Nanobody replacements against a helix-turn-helix protein

The target is a helix-turn-helix domain-containing protein from Burkholderiales: MANGRRGRSKRDLSREPGGFVAMPWLVMDSTAYLNLSHTARSLLLELARQLRPDNNGQLLASRAHLLKRGWRSADVIDRAKRELLNSELIVETVKGHRPNKASWFAVTWRLLDHHPSYDAGVQSTFRRGAYSQIQNAALSPSDGPKSI

The starting nanobody, numbered sequentially along its chain: QVQLVESGGGLVQAGGSLRLACIASGRTSDIYRMAWFRQAPGKEREFVAAIAWVGNFAYYGESVKGRFTISRDNAKNTVYLQMNRLKPEDTAVYFCAAGVTPTLFYLSPDAVDFWGQGTQVTVSS

Here is the predicted structure of the unmutated complex.
Amino acid sequence: MANGRRGRSKRDLSREPGGFVAMPWLVMDSTAYLNLSHTARSLLLELARQLRPDNNGQLLASRAHLLKRGWRSADVIDRAKRELLNSELIVETVKGHRPNKASWFAVTWRLLDHHPSYDAGVQSTFRRGAYSQIQNAALSPSDGPKSI
Amino acid sequence: QVQLVESGGGLVQAGGSLRLACIASGRTSDIYRMAWFRQAPGKEREFVAAIAWVGNFAYYGESVKGRFTISRDNAKNTVYLQMNRLKPEDTAVYFCAAGVTPTLFYLSPDAVDFWGQGTQVTVSS
């Protein structure tokens, strides 16, 4: 007797077709994420948009790429990138050189995917979940752990 | 290209407080992170705390969390370590450290780009 088994759904009508960005709630609730500027959160979304099952460590944040995504200012991009690196939500896996070599990045809420071209030390120092130990910085010790 | 000078060390009774300062000079615009490490006699150098130079991001070692506070004043190129409720186990030479790359040097002190000369902290019973 033939099973009434159906094939895969061609479309989930409850959502837009195509893919989606998976941002874990643990990431979005972390101090590292909450302390990002809104611009740095936008850059993180652009990096997460690129994720595939096997490419964590090859993400792009070059000016050329981001201009196509509607970013305009090199200074805005550089500050957002620096915030993300300092928050440990991303790490630089390949240091680029202008004009022809882009830097590569990994997000830290996933395992680092293997690639032979990573800079020395990247594989050994990468730590999944690194962002989770970030806490608020204080500007003055006399104010204690609370800052403005 | 970055020079680090620590100050504020000394002798203090258990339960007391000290505030360390580290003044950075040279190419300080290149700094990603500043940190404090410490080394007791016969022990390996231990991570204490780190602070990002841009943004509101800090890290603490488990043995000091809740007792020590790291802070910065970028206008003075200075990082501070406020040490409260000091214990004899906190006795060590405290080193200021700077990273000028995005590398996570507090996972490995070998990735530190610049070290200070250290300042002695002694906590007596």

All structures and binding outcomes here are computed, not measured.

1. Binder Val54 in CDR2 packs against target Arg82, with its backbone hydrogen-bonded to Asn86, while Leu104 in CDR3 rests on target Glu88. What do V54D and L104H do together? Prediction: The mutant falls far behind, with no reliable pose. Losing nonpolar packing at either site could be responsible.

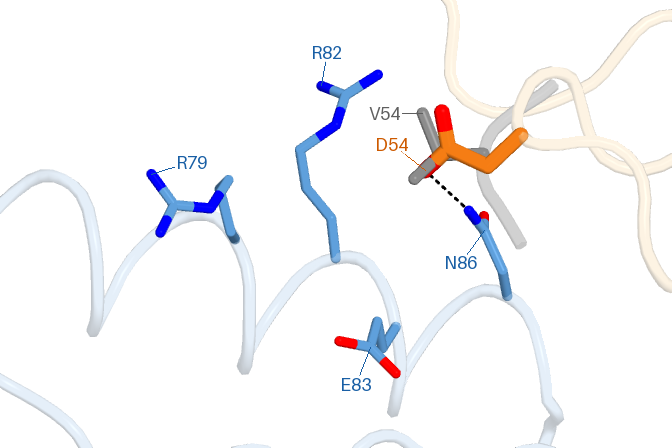
V54D near target Arg82 and Asn86, with the old side chain gray, the new one orange and target residues blue. In every panel, a dashed line is a polar contact in that particular model; the text counts only contacts that most of the models share.

2. What about V54A alone, trimming the side chain that meets target Arg82? Prediction: Binding is greatly impaired, and no convincing complex forms. Alanine keeps the backbone hydrogen-bonding groups, so the missing bulk probably matters.

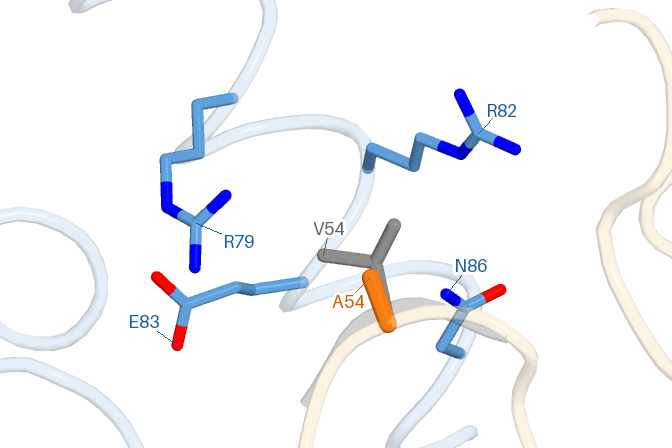
V54A, overlaid on the parent's pose, near target Arg82 and Asn86.

3. Binder Leu104 lies against target Glu88. How does L104Q fare? Prediction: It comes out ahead and becomes the parent sequence. Glutamine keeps the packing and adds a hydrogen bond to Glu88, plausibly suiting a carboxylate better than leucine does, although binder Ser29 loses its backbone bond to target Arg82.

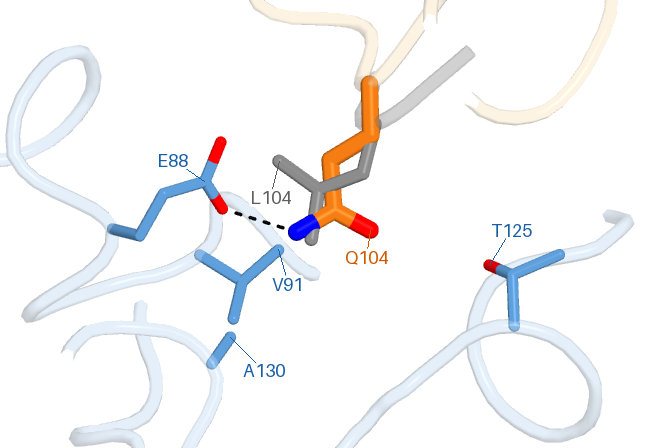
L104Q near target Glu88 and Val91.

4. Binder Tyr32 in CDR1 now packs on target Leu85, and Tyr59 in CDR2 on target Gln133. What follows from Y32N with Y59Q? Prediction: The pair strongly impairs binding. Asn32 hydrogen-bonds to target Arg82 and Asn86, Gln59 meets target Ile134, and binder Lys65 bonds to Gln133. These gains apparently cannot make up for lost aromatic surface.

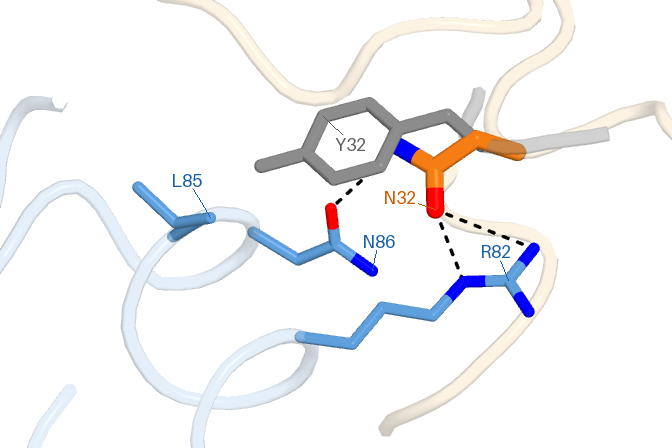
Y32N near target Arg82, Leu85 and Asn86.

5. Binder Val54 touches target Arg79 and Asn86, while its CDR2 neighbor Asn56 hydrogen-bonds to target Asn35, Asn136 and Ala137. What happens with V54I and N56G? Prediction: This mutant trails by a wide margin and has no dependable pose. Glycine removes a hydrogen-bonding side chain, a possible cause, but the replacements are not separated here.

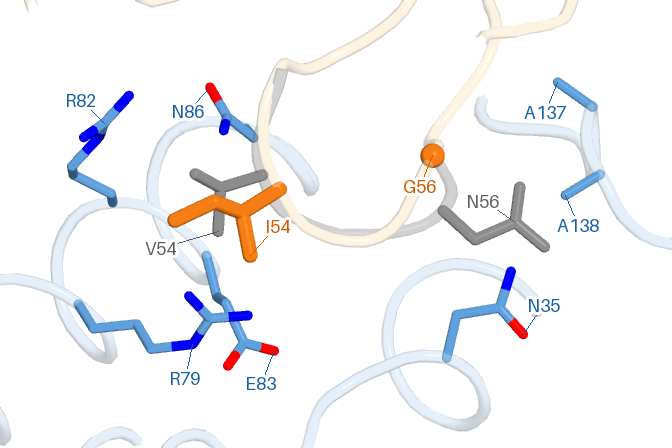
N56G and V54I, overlaid on the parent's pose, near target Asn35, Arg82, Asn86 and Ala137.

6. Binder Arg33 in CDR1 forms a salt bridge with target Glu88 and bonds to the Leu85 backbone; Tyr106 in CDR3 only grazes Glu88. How do R33D and Y106F fare? Prediction: They come out far behind, without a credible pose. Aspartate would face a like charge on Glu88, a likely but unisolated cause.

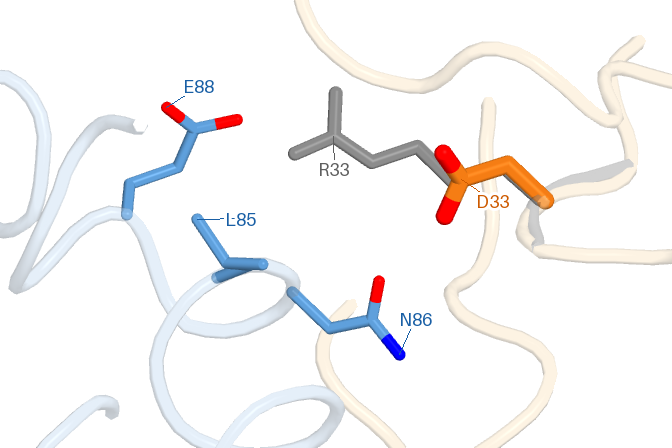
R33D, overlaid on the parent's pose, near target Leu85 and Glu88.

7. Binder Ala58 in CDR2 pairs backbones with target Gln135 and packs on Ala137, while Gln104 bonds to target Glu88. What do A58S and Q104N change? Prediction: Binding is impaired. Ser58 keeps those contacts and adds a bond to the target Asn136 backbone, but Asn104 scarcely reaches Glu88. Its shorter side chain may cost more than serine gains.

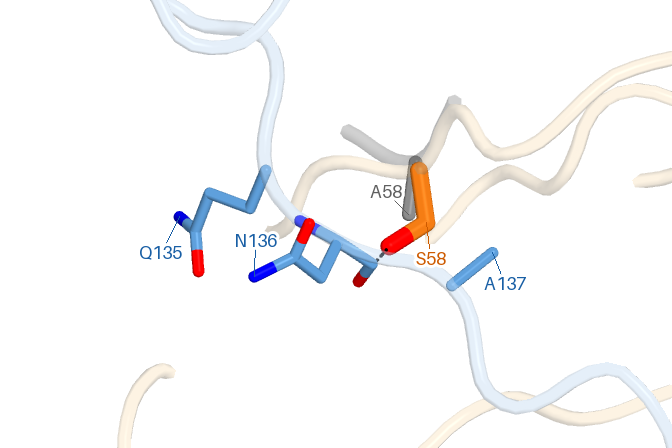
A58S near target Gln135, Asn136 and Ala137.

8. Binder Tyr32 rests on target Leu85, and Tyr106 brushes target Glu88. What comes of Y32F with Y106R? Prediction: Binding improves, and both enter the parent sequence. Phe32 packs across target Arg82, Leu85 and Asn86, while Arg106 lightly touches target Thr125. Binder Phe105 gains a backbone bond to Glu88, though Arg33 loses its bond to Leu85. Broader ring packing may help, but the pair shares the credit.

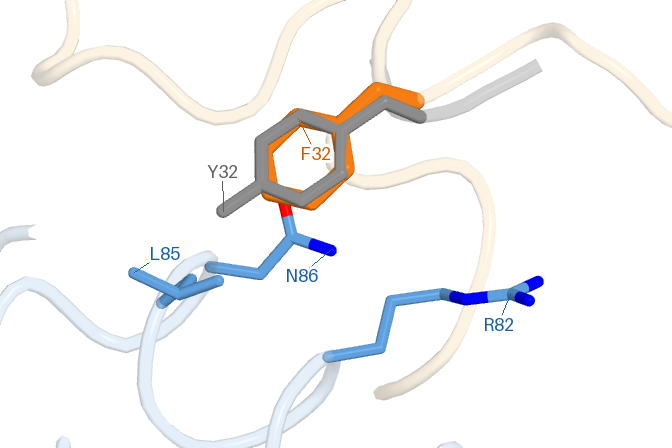
Y32F near target Arg82, Leu85 and Asn86.

9. Binder Val54 now just skims target Arg82 and Asn86, and Pro102 in CDR3 packs on target Leu85. What about V54I with P102A? Prediction: Binding is essentially unchanged, so the parent sequence stays. Ile54 packs on Arg82 and Ala102 on Leu85. The pose shifts, giving binder Arg106 a salt bridge to target Glu88 but costing contacts at Gln104 and Phe105; these changes may cancel.

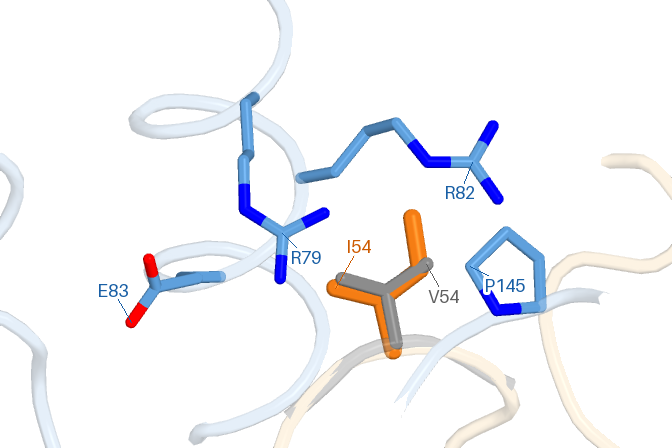
V54I near target Arg79, Arg82 and Glu83.

10. Binder Phe57 in CDR2 nestles among target Ala32, Asn35, Leu36, Glu83, Asn86, Ser87 and Ile134, while Pro102 meets target Leu85. How do F57L and P102N fare? Prediction: The mutant lands far behind. Leu57 retains only Asn35, Ser87 and Ile134, Asn102 makes no lasting contact, and binder Asn56 lets go of Asn35. Leucine probably underfills the pocket, though P102N may contribute.

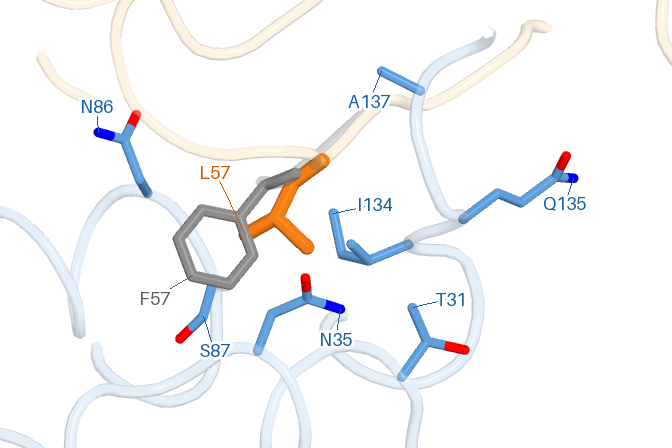
F57L near target Asn35, Ser87 and Ile134.

11. Binder Ile51 in CDR2 packs against target Ala137. What does I51D do? Prediction: It severely impairs binding, leaving no trustworthy pose. A carboxylate is a poor partner for alanine's methyl group and may also unsettle the nanobody's fold.

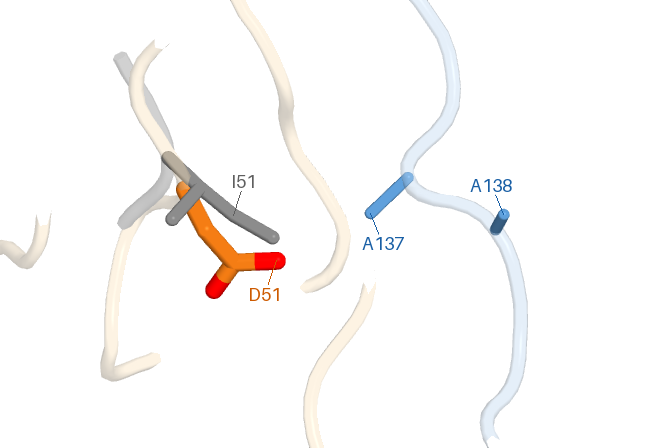
I51D near target Ala137 and Ala138.

12. Binder Phe57 fills the pocket between target Asn35, Ser87 and Ile134. What is the effect of F57P? Prediction: The mutant drops far behind, with no settled binding mode. Proline removes the aromatic ring and constrains the backbone, and either could disrupt the fit.

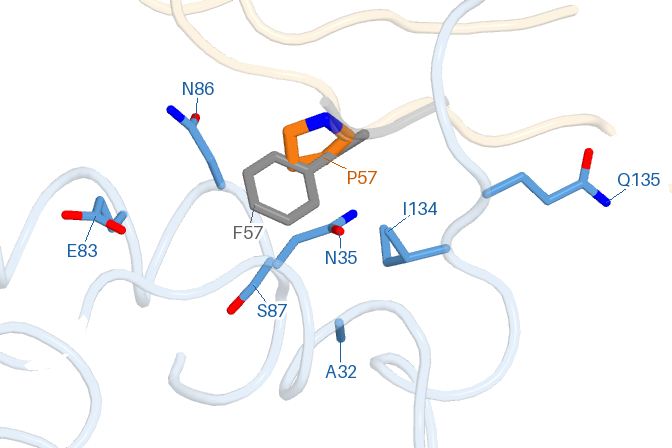
F57P near target Ala32, Asn35, Ser87 and Ile134.

13. Binder Asn56 links target Asn35, Asn136 and Ala137 through hydrogen bonds. How does N56G fare alone? Prediction: Binding suffers heavily, and no reliable pose emerges. The amide likely anchors CDR2, and its loss could suffice to explain mutant 5.

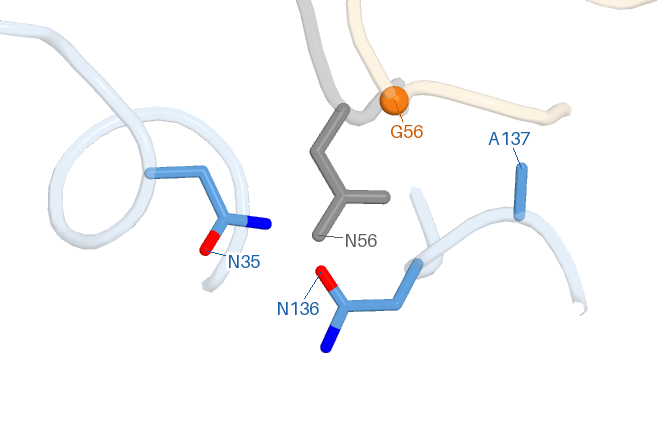
N56G near target Asn35, Asn136 and Ala137.

14. Binder Tyr59 packs on and hydrogen-bonds to target Gln133, whereas Ala111 in CDR3 has no persistent target contact. What do Y59F and A111Y bring? Prediction: The pair comes out ahead and joins the parent sequence. Phe59 packs on target Glu88 and Ile134, and binder Arg106 bonds to the target Thr125 backbone despite approaching the like-charged Arg127. The ring may sit better without its hydroxyl. Tyr111 makes no steady contact, but could act indirectly.

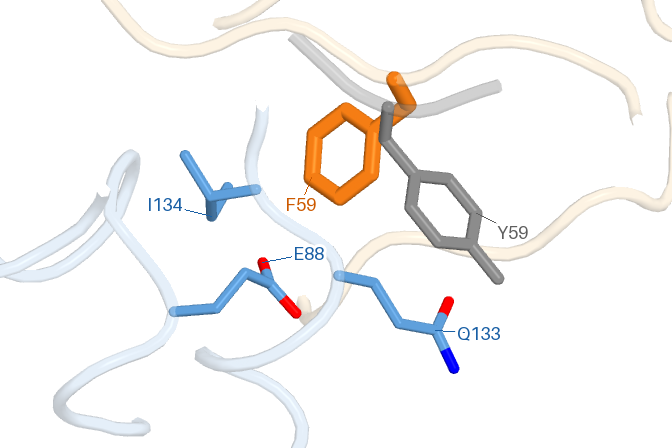
Y59F near target Glu88, Gln133 and Ile134.

15. Binder Phe32 packs on target Leu85 and Asn86. What happens when F32Y restores the hydroxyl? Prediction: Binding is sharply impaired. Tyr32 keeps those contacts and adds target Arg82, so local packing does not explain the drop. Binder Ile70, Phe105 and Arg106 lose hydrogen bonds to target Ala138, Arg127 and Thr125, respectively, suggesting a wider disturbance.

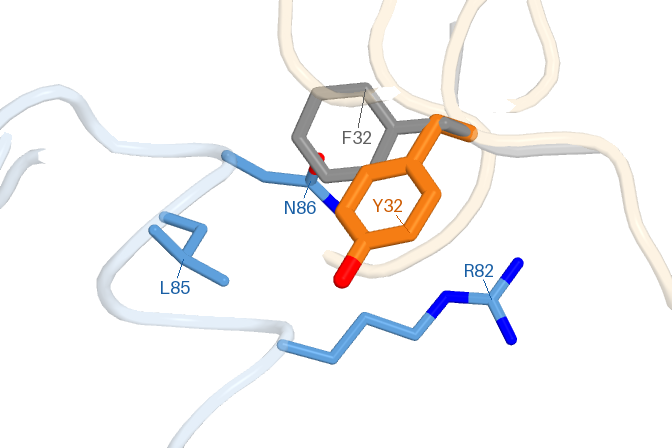
F32Y near target Arg82, Leu85 and Asn86.

16. Binder Asn56 bonds to target Asn35, Asn136 and Ala137, while Gln104 now packs on target Val91 and bonds to the Arg127 backbone. What if N56D and Q104E turn both amides into acids? Prediction: The mutant finishes far behind. Asp56 holds only Asn35, and Glu104 forms a salt bridge with Arg127 but sits near target Glu88. Lost hydrogen-bond donors and charge repulsion may both contribute.

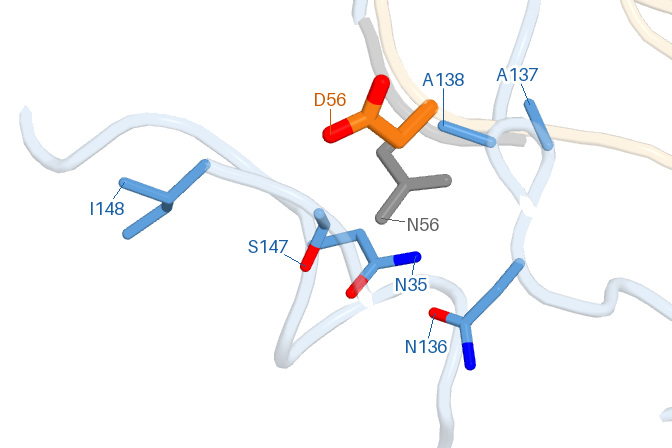
N56D near target Asn35, Asn136 and Ala137.

17. Binder Pro102 lightly touches target Leu85 and Glu92, and Asn56 keeps its bonds to target Asn35, Asn136 and Ala137. How does N56G fare with P102A? Prediction: Binding is greatly impaired, with no plausible pose. This matches N56G alone, so the missing amide is the likely cause.

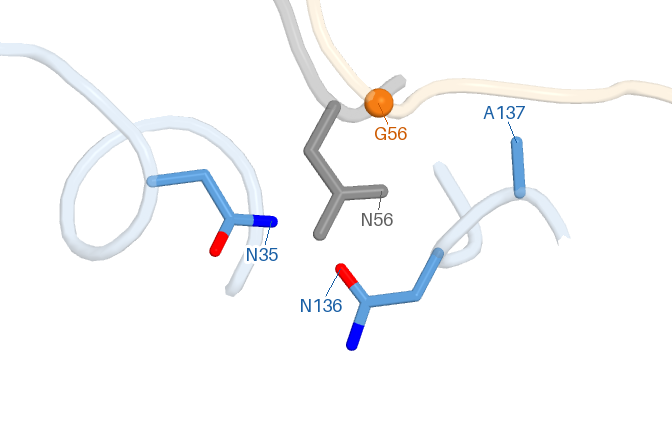
N56G near target Asn35, Asn136 and Ala137.

The best design is mutant 14, which carries Y32F, Y59F, L104Q, Y106R and A111Y and is predicted to bind far better than the starting nanobody: QVQLVESGGGLVQAGGSLRLACIASGRTSDIFRMAWFRQAPGKEREFVAAIAWVGNFAFYGESVKGRFTISRDNAKNTVYLQMNRLKPEDTAVYFCAAGVTPTQFRLSPDYVDFWGQGTQVTVSS

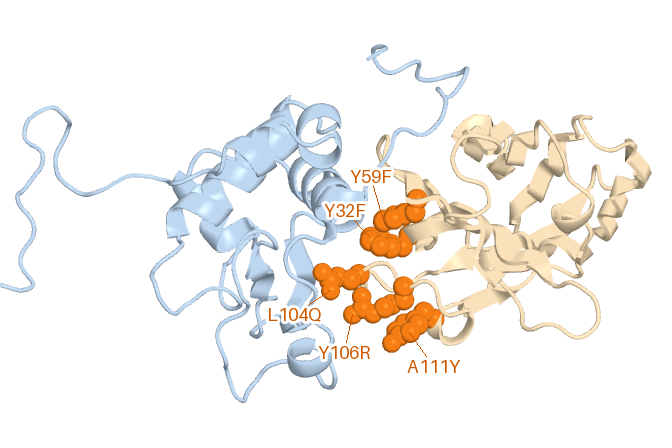
The final complex, with the target pale blue, the binder pale orange and side chains that differ from the start as orange spheres.

What does this target want from a binder? The predictions favor a CDR2 with nonpolar Ile51 against target Ala137, valine or perhaps isoleucine at 54 against target Arg82, and Asn56 bonding to target Asn35, Asn136 and Ala137. They also favor Phe57 filling its pocket and Ala58 pairing backbones with target Gln135.

Around that core, they favor phenylalanine over tyrosine at binder position 32, a positive Arg33 facing target Glu88, and a long neutral amide at 104. Phe59, Arg106 and Tyr111 belong to the best design but are never tested singly. The predictions disfavor shrinking binder positions 54, 56 or 57, and every mutant with an acid at 33, 51, 54, 56 or 104 falls far behind, though only I51D is tested alone.